Side-chain changes in a nanobody modelled against a bacilliredoxin

The target is a BrxA/BrxB family bacilliredoxin from a Planctomycetota bacterium, possibly one domain of the full protein: MPYPEEMVAPMRAELTDNGVEELRTAEAVKEFLERNKDKSAMIVLNSVCGCAAGAARPGILLSLGGDTKPDAVGTVFAGNDVDAVNYVRSLVPQAPPSSPSVYMFKKGEPAAYVPRHVFEGGHPEAVAEHLRGAYAKLS

The starting binder is a 116-residue nanobody (VHH): QVQLVESGGGLVQPGGRLRLSCAASGFTSSIIAMQWYRQSPGTERELVAAILMKGPTTDYGDSVKGRFTISRDNAKTTVYLEMNSLKPEDTATYYCSAVDTRGNYWGRGTQVTVSS

The predicted pose of the binder on its target:
Amino acid sequence: MPYPEEMVAPMRAELTDNGVEELRTAEAVKEFLERNKDKSAMIVLNSVCGCAAGAARPGILLSLGGDTKPDAVGTVFAGNDVDAVNYVRSLVPQAPPSSPSVYMFKKGEPAAYVPRHVFEGGHPEAVAEHLRGAYAKLS
Amino acid sequence: QVQLVESGGGLVQPGGRLRLSCAASGFTSSIIAMQWYRQSPGTERELVAAILMKGPTTDYGDSVKGRFTISRDNAKTTVYLEMNSLKPEDTATYYCSAVDTRGNYWGRGTQVTVSS
């Protein structure tokens, strides 16, 4: 059963109010990646868990402040956007599933995967440093 | 017309203190984060401090942790950098930057010189 939308709405908004594109369906993910196939893109697997609240969401937002970042950022929500999440995971079958997590694409091809354990160590500034290191590989 | 205007730079002796301000104007969408960067001649620009405009999240460069504090006044759309225990290696041009949903923006910079 998905979480009640009123429960997750503020967690979605933390990213979407800051310009991250919400991708609720597999079709939305496909369209997002196609639209950005000549660029870099990042898809955030958002989550209800405490490490998403304490580290992943604020760390992702901090990471966008640097000189190098993905050209496009989208998000899917683990537990609620089931088909969208399954589609994103299917693009990198060698990556063990986890949430929160981040998938990065360069010119339409998978380029990096950031698993849950990076976010479990729990400081937004450490998350941002890790992500900015990965962003440098997208250019 | 997005503008970031830095102020508060100057000449100060080692061990001294300064307070930088950066006033943001002309943004039509919410600012996500504001940052201070610095650059000395012959070096790459480096992060000094960052703050999210919502919530308590801040970040600092390793060389300034414990000495510098970033803060904000959202009513004035302004961020501050309190610089204490200044060292000659803190000498640089300090740049304010901001990010919103449209992109990244940079101020013109303010010079900080720490010298006897």
């Amino acid at each position: 059963m998905p979480y009640p939308e009123e429960m997750v709405a503020p967690m979605r908004a933390e990213l979407t109010d800051n310009g991250v594109e919400e991708l609720r369906t597999a079709e939305a993910v496909k369209e997002f990646l196609e639209r950005n196939k000549d660029k870099s893109a990042m898809i955030v697997l958002n989550s209800v868990c405490g490490c998403a609240a304490g580290a992943a969401r604020p760390g992702i937002l901090l990471s966008l402040g640097g000189d190098t970042k993905p050209d496009a950022v989208g998000t899917v929500f683990a537990g609620n956007d089931v088909d969208a999440v399954n589609y994103v995971r299917s693009l990198v079958p060698q990556a063990p599933p986890s949430s929160p997590s981040v998938y990065m694409f360069k010119k339409g091809e998978p380029a990096a995967y950031v698993p849950r354990h990076v976010f479990e160590g729990g400081h937004p500034e450490a998350v941002a440093e890790h992500l900015r290191g990965a962003y440098a590989k997208l250019s | 017309q997005v503008q970031l205007v830095e102020s508060g730079g100057g000449l100060v002796q080692p061990g001294g203190r300064l307070r930088l301000s950066c006033a943001a104007s002309g943004f039509t969408s919410s600012i996500i984060a504001m940052q201070w960067y610095r650059q000395s001649p012959g070096t790459e620009r480096e992060l000094v401090a960052a703050i999210l405009m919502k919530g308590p999240t801040t970040d600092y460069g390793d060389s300034v942790k414990g000495r510098f504090t970033i803060s904000r006044d959202n009513a004035k759309t302004t961020v501050y950098l309190e610089m204490n225990s200044l060292k000659p290696e803190d000498t640089a041009t300090y740049y304010c930057s901001a990010v919103d949903t449209r992109g990244n923006y940079w101020g013109r910079g303010t010079q900080v010189t720490v010298s006897s």

The site includes helical target residues Asp17, Asn18, Pro58, Leu61, Leu62, Leu64, Gly65, Pro124 and Glu125, along with neighboring loops. All three of the binder's complementarity-determining regions (CDRs) reach it. Residues are numbered sequentially along each chain, not by an antibody scheme. Every structure and every effect on binding described here comes from computation, and none has been measured. Each design makes one change to the running best, initially the starting nanobody.

The first design carries p.Gln35Thr in CDR1, and computed binding goes down. Gln35 rests against target Gly65, whereas with threonine the model cannot place the binder reliably. A glycine leaves the helix backbone exposed, and the shorter, branched threonine may be unable to reach it. Gln35 stays.

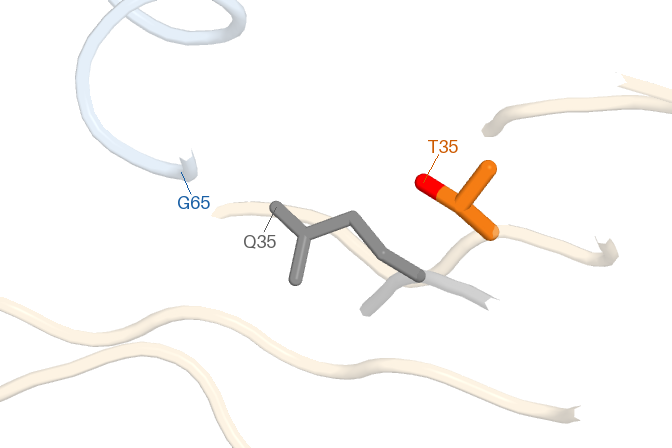
The p.Gln35Thr change beside target Gly65, with the old side chain in gray, the new one in orange and target residues in blue. In every panel, a dashed line is a polar contact in that particular model; the discussion ignores those that don't recur across predictions.

In CDR3, p.Asp100Thr is predicted to improve binding greatly. Asp100 has no stable contact with the target, while Thr100 forms a backbone hydrogen bond to target Lys69. Elsewhere, binder Ser30 gains a hydrogen bond to the backbone of target Asp17 and a contact with Asn18, and binder Gln35 gains a hydrogen bond to the Gly65 backbone. Because the new bond at position 100 uses the main chain, the benefit is probably indirect: replacing a charged side chain with a neutral, branched one may let the loop, and the binder as a whole, sit better. This design becomes the running best.

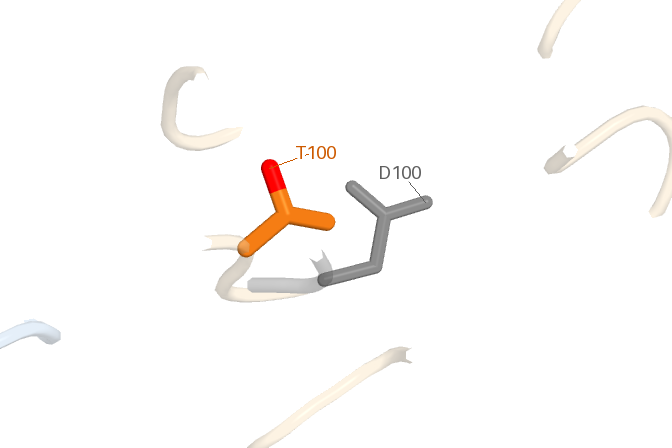
The p.Asp100Thr change, with no target residue close enough to be drawn.

At the next CDR3 position, p.Thr101Glu sharply decreases predicted affinity. Both residues touch target Gly19, but the variant loses the contact between binder Ser30 and target Asn18, as well as the bond from binder Thr100 to target Lys69. A long, charged side chain is costly to shield from water, and accommodating it here may disturb the neighboring contacts. The change is dropped.

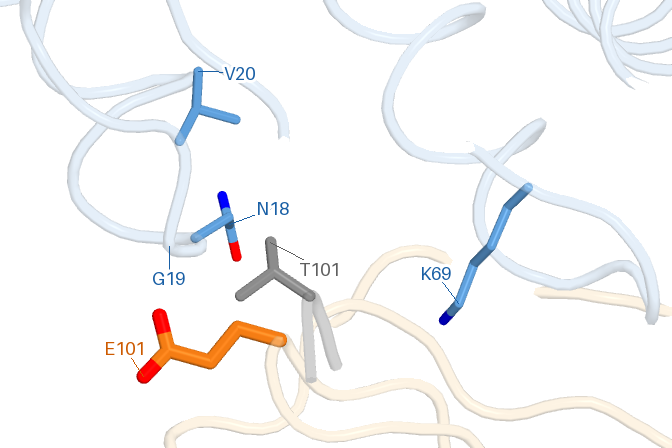
The p.Thr101Glu change near target Asn18, Gly19, Val20 and Lys69.

The CDR2 change p.Leu52Ala is computed to be strongly unfavorable. Leu52 lies across target Pro58, Leu61 and Leu62, a nonpolar patch on a helix, and the alanine variant has no well-defined binding mode. A lone methyl group presumably covers too little of this patch to anchor the loop. Leucine is retained.

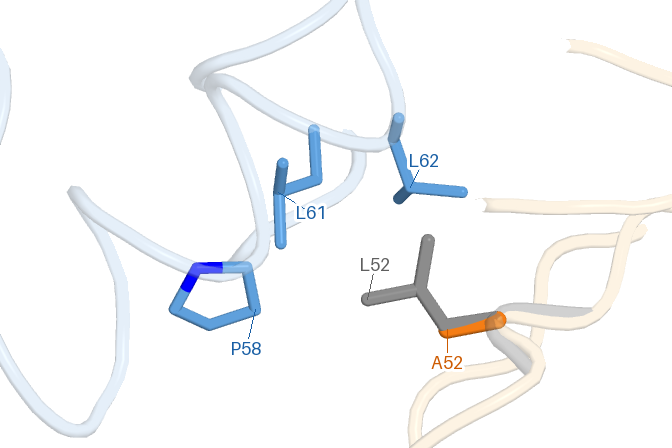
The p.Leu52Ala variant laid onto the earlier design's pose, with target Pro58, Leu61 and Leu62.

With p.Val99Ile in CDR3, the nanobody is much less likely to bind, by the model. Val99 sits against target Leu64 and Gly65, and with isoleucine the arrangement of the complex becomes uncertain. The two side chains differ by only one carbon, which suggests that the space against the helix is already full. The running best keeps valine.

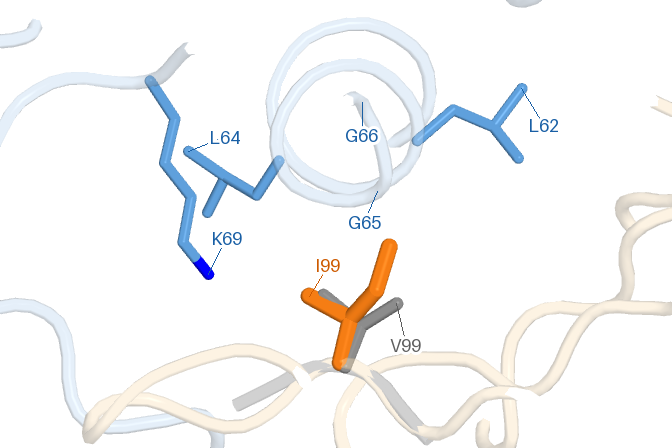
The p.Val99Ile variant laid onto the earlier design's pose, with target Leu62, Leu64, Gly65, Gly66 and Lys69.

Back in CDR1, p.Ile31Gly is predicted to impair binding severely. Ile31 only grazes target Asn18, yet the glycine variant yields no dependable complex. So small a contact does not explain the loss. Isoleucine may instead support the shape of CDR1, which a flexible glycine would loosen. The change is not carried forward.

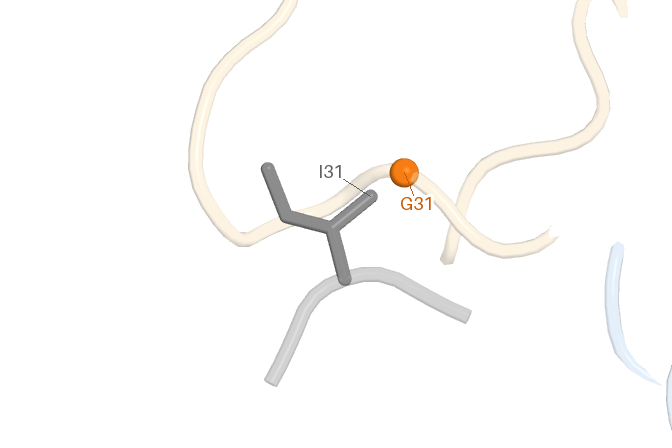
The p.Ile31Gly change, with no target residue close enough to be drawn.

The adjacent CDR1 change, p.Ser30Gly, lowers predicted affinity. Ser30 hydrogen-bonds to the backbone of target Asp17 and touches Asn18, while Gly30 makes no consistent contact. A small hydroxyl-bearing side chain is well suited to meeting exposed backbone, and losing that interaction is the likely cost. Ser30 remains.

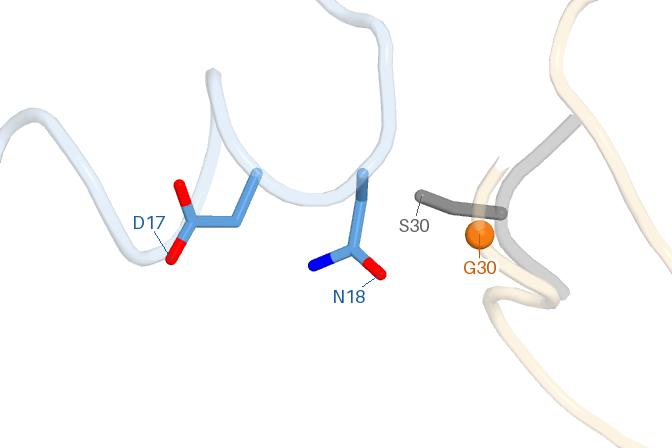
The p.Ser30Gly change beside target Asp17 and Asn18.

For p.Asp59Gly in CDR2, computed binding falls steeply. In the running best, Asp59 contacts target Leu62 and Glu125, and without its side chain the model finds no convincing placement. Two acidic residues have no charge attraction, so the aspartate may matter by filling this edge of the interface or by steadying the binder's backbone. Aspartate is kept.

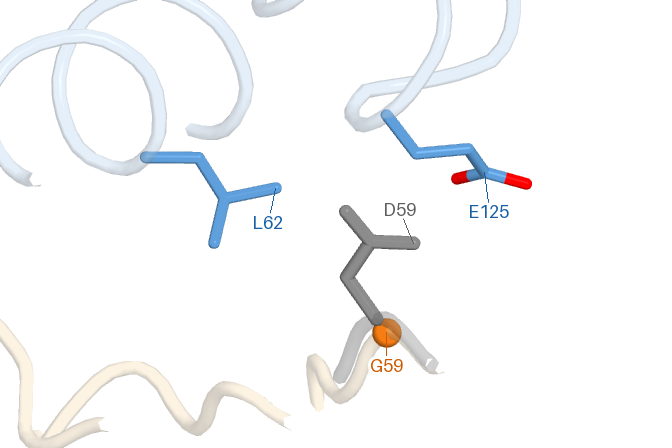
The p.Asp59Gly variant laid onto the earlier design's pose, with target Leu62 and Glu125.

Also in CDR2, p.Lys54Arg increases predicted affinity. Lys54 forms a salt bridge with target Asp17. Arg54 instead lies against Asp17 and hydrogen-bonds to Asn18. Arginine keeps the positive charge near the acidic residue, and its broad, flat guanidinium group offers more hydrogen-bond donors, which plausibly outweighs the lost salt bridge. The running best now carries Thr100 and Arg54.

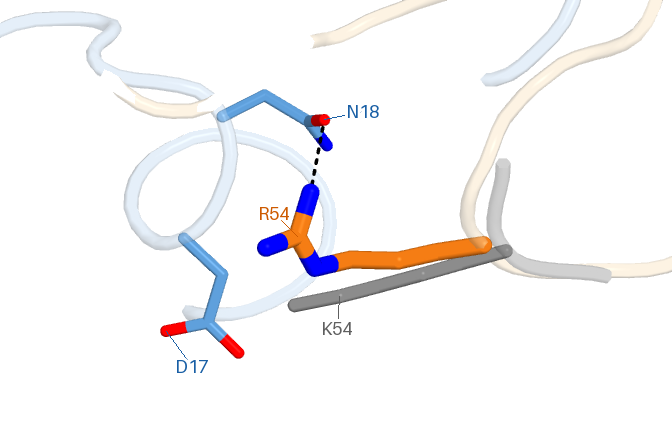
The p.Lys54Arg change beside target Asp17 and Asn18.

Returning to CDR1, p.Ser30Leu is computed to be highly unfavorable. Leucine maintains the contact with target Asn18 but loses serine's hydrogen bond to the Asp17 backbone. Glycine also lacks that bond and has a milder predicted effect, so leucine probably adds a second penalty by pressing nonpolar bulk against a polar surface. Serine stays in place.

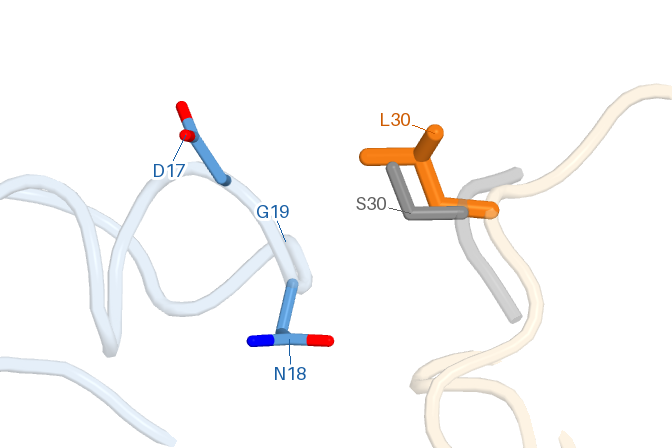
The p.Ser30Leu change near target Asp17, Asn18 and Gly19.

With p.Thr101Ile in CDR3, computed binding goes up. Thr101 at this stage touches target Gly19 and Val20, and Ile101 keeps both while extending to Val73 on a target strand. Isoleucine is branched like threonine but larger and wholly nonpolar, so it likely makes a better match for the valines. Ile101 joins Thr100 and Arg54 in the running best.

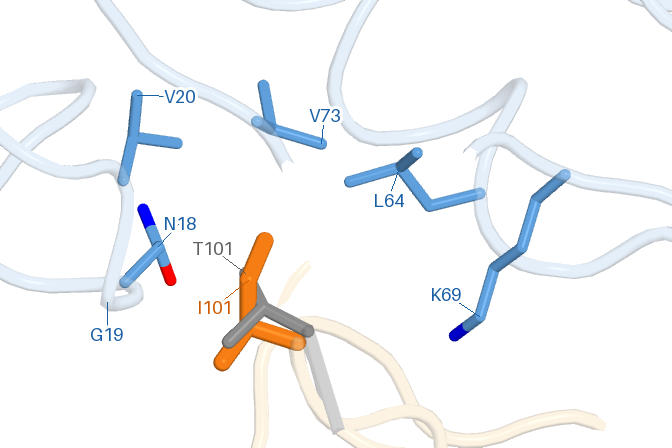
The p.Thr101Ile change among target Asn18, Gly19, Val20, Leu64, Lys69 and Val73.

Further along CDR3, p.Asn104Phe makes the nanobody far less likely to bind, by the model. Asn104 hydrogen-bonds to the backbone of target Gly65 and Gly66 and also to Lys69, where the helix gives way to a loop. The phenylalanine variant does not settle into a reliable position. An amide can both donate and accept hydrogen bonds, whereas the bulky ring can replace neither role and may crowd the turn. Asparagine is retained.

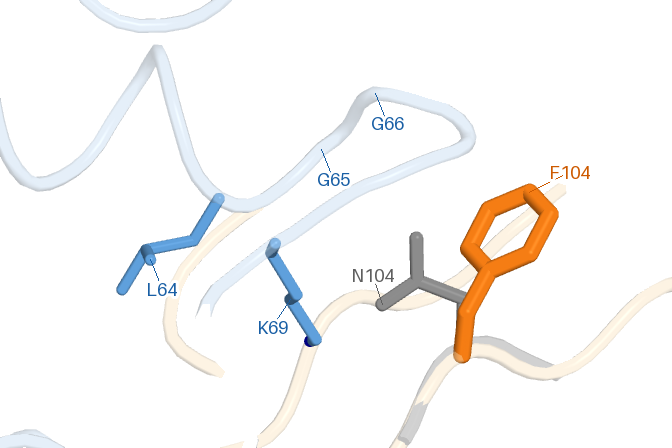
The p.Asn104Phe variant laid onto the earlier design's pose, with target Leu64, Gly65, Gly66 and Lys69.

Predicted affinity decreases markedly with the CDR3 change p.Ile101Gln. Glutamine touches target Gly19 but gives up isoleucine's contacts with Val20 and Val73. Binder Arg54 also trades its hydrogen bond to target Asn18 for a salt bridge with Asp17. Since neutral glutamine fares poorly just as glutamate does, charge alone is unlikely to be the problem: this partly nonpolar surface appears to disfavor long polar side chains. Ile101 stays.

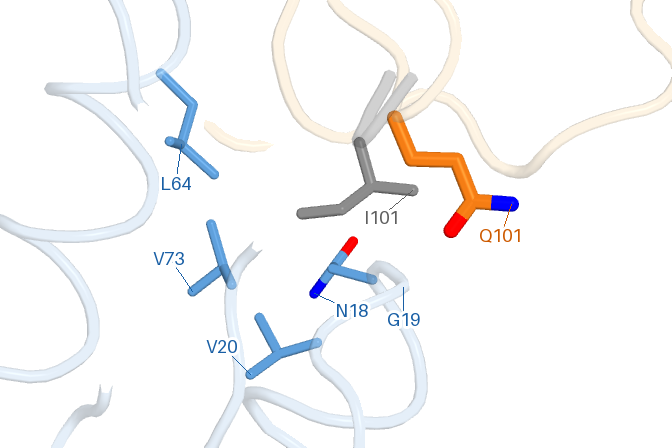
The p.Ile101Gln change among target Asn18, Gly19, Val20, Leu64 and Val73.

In CDR2, p.Leu52Phe is predicted to impair binding heavily. Leucine's fit against target Pro58, Leu61 and Leu62 gives way to a complex the model cannot define with confidence. Taken with the alanine result, this suggests that nonpolar character is not enough. Alanine seems too small for the patch, and phenylalanine too large or too rigid. The running best is unchanged.

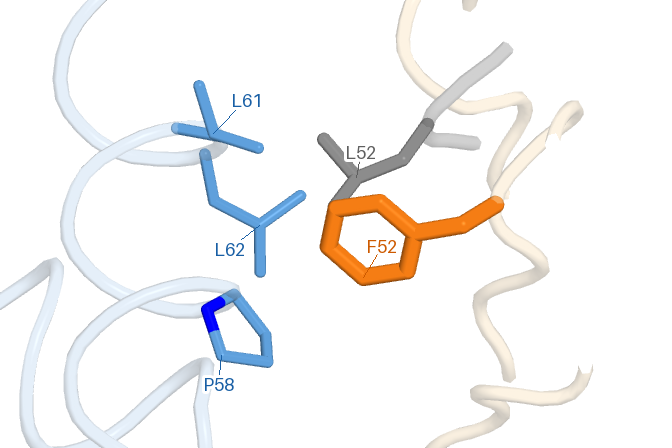
The p.Leu52Phe change beside target Pro58, Leu61 and Leu62.

The CDR3 change p.Ile101Leu leaves computed binding about the same. Like isoleucine, leucine reaches target Gly19, Val20 and Val73. The position therefore seems to depend on an aliphatic side chain of this size more than on where it branches. With no clear gain, the running best keeps isoleucine.

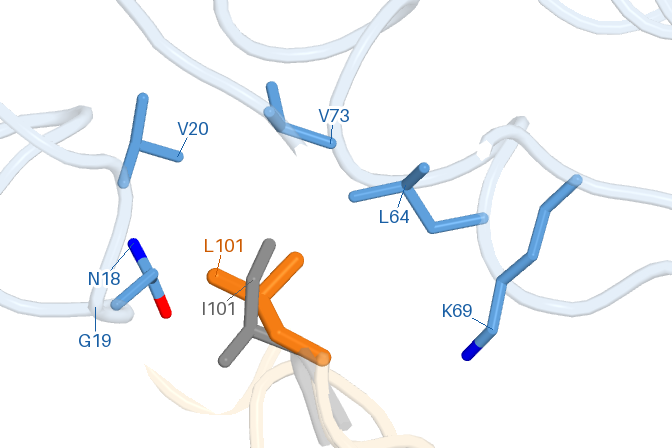
The p.Ile101Leu change among target Asn18, Gly19, Val20, Leu64, Lys69 and Val73.

Computed binding goes down with p.Val99Ser in CDR3. Where valine sits firmly against target Leu64 and Gly65, serine only brushes these residues and Lys69. Binder Ile32 picks up a contact with Leu64, but binder Gln35 loses its hydrogen bond to the Gly65 backbone. The small, polar serine probably underfills a space that isoleucine overfills, and the overfilling has the larger predicted cost. Val99 is kept.

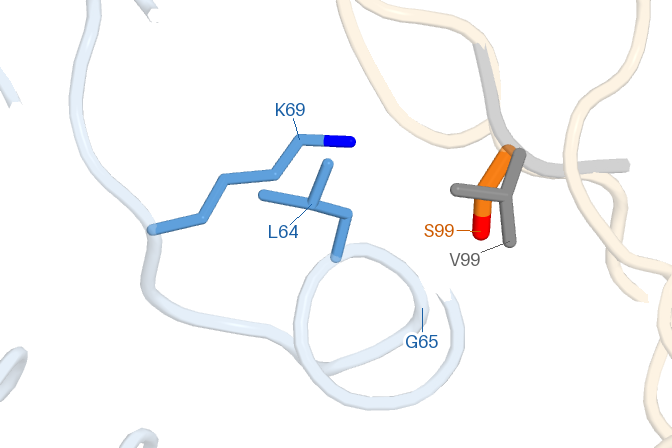
The p.Val99Ser change near target Leu64, Gly65 and Lys69.

The CDR2 change p.Thr57Lys is computed to be very unfavorable. Thr57 nestles among target Pro58, Leu62 and Pro124, and the lysine variant has no trustworthy bound arrangement. A compact side chain suits this nonpolar spot between helices, where a long, charged one would probably struggle to fit and remain solvated. Threonine remains.

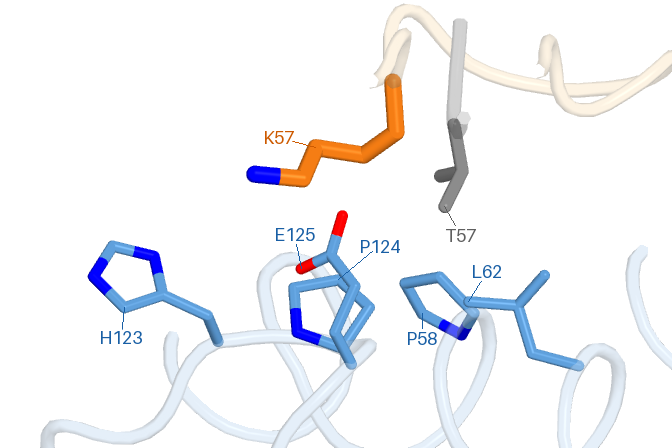
The p.Thr57Lys change among target Pro58, Leu62, His123, Pro124 and Glu125.

With p.Asp59Glu in CDR2, predicted affinity is essentially unchanged. Glutamate preserves the contacts with target Leu62 and Glu125 and adds a salt bridge with Arg132, a pairing that Asp59 also makes in the starting design. The bridge brings no evident gain, perhaps because water and the flexibility of the longer side chain offset it. Either acid serves here, unlike glycine, and Asp59 is retained.

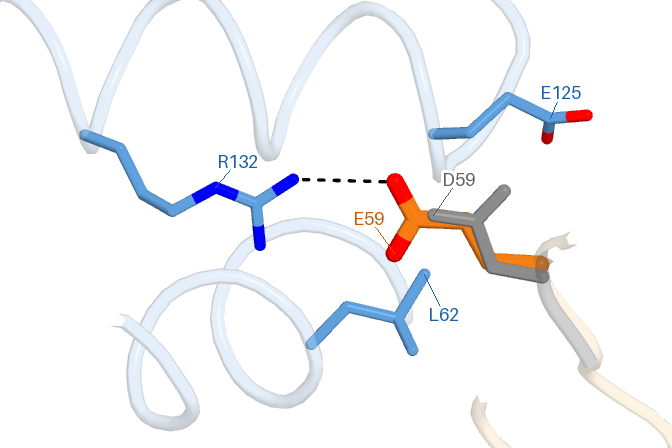
The p.Asp59Glu change near target Leu62, Glu125 and Arg132.

The best design overall combines p.Lys54Arg, p.Asp100Thr and p.Thr101Ile: QVQLVESGGGLVQPGGRLRLSCAASGFTSSIIAMQWYRQSPGTERELVAAILMRGPTTDYGDSVKGRFTISRDNAKTTVYLEMNSLKPEDTATYYCSAVTIRGNYWGRGTQVTVSS

Its predicted binding is far better than that of the starting nanobody, and the model is confident in its interface. That interface also includes a salt bridge between binder framework residue Arg45 and target Asp67, which no change tests directly.

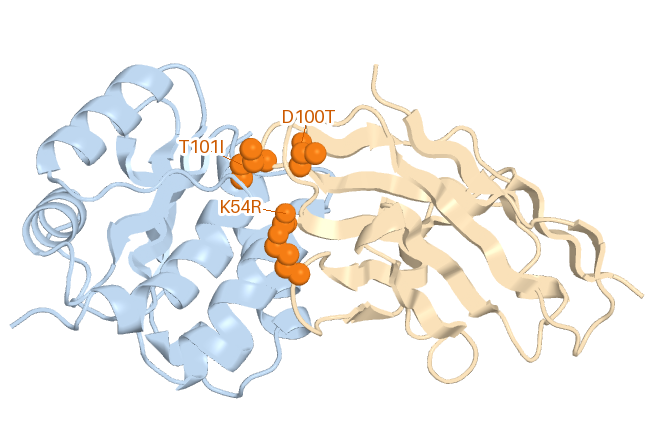
The whole final complex, with the target in pale blue, the binder in pale orange and the side chains that differ from the start as orange spheres.

For this target, the predictions favor closely fitted side chains along the helix running from Pro58 to Gly65. Binder Leu52 covers target Pro58, Leu61 and Leu62, and Val99 meets Leu64 and Gly65, with both the smaller and the larger replacements disfavored at each position. Compact Thr57 suits the spot beside target Pro124. Binder position 101 does best with isoleucine or leucine, which reach target Val20 and Val73.

Around these contacts, the predictions favor polar groups that meet exposed target backbone: binder Ser30 at Asp17, Gln35 at Gly65, and Asn104 at Gly65 and Gly66. Arginine is preferred to lysine at binder position 54, beside target Asp17 and Asn18, and either aspartate or glutamate suits position 59. Threonine is strongly preferred to aspartate at position 100, and Ile31 is worth keeping despite its slight contact, both probably for reasons of loop shape. The changes to avoid, by the model, are glycine at 30, 31 or 59, a shorter side chain at 35, nonpolar bulk at 30 or 104, lysine at 57, long polar side chains at 101, and a different size at 52 or 99.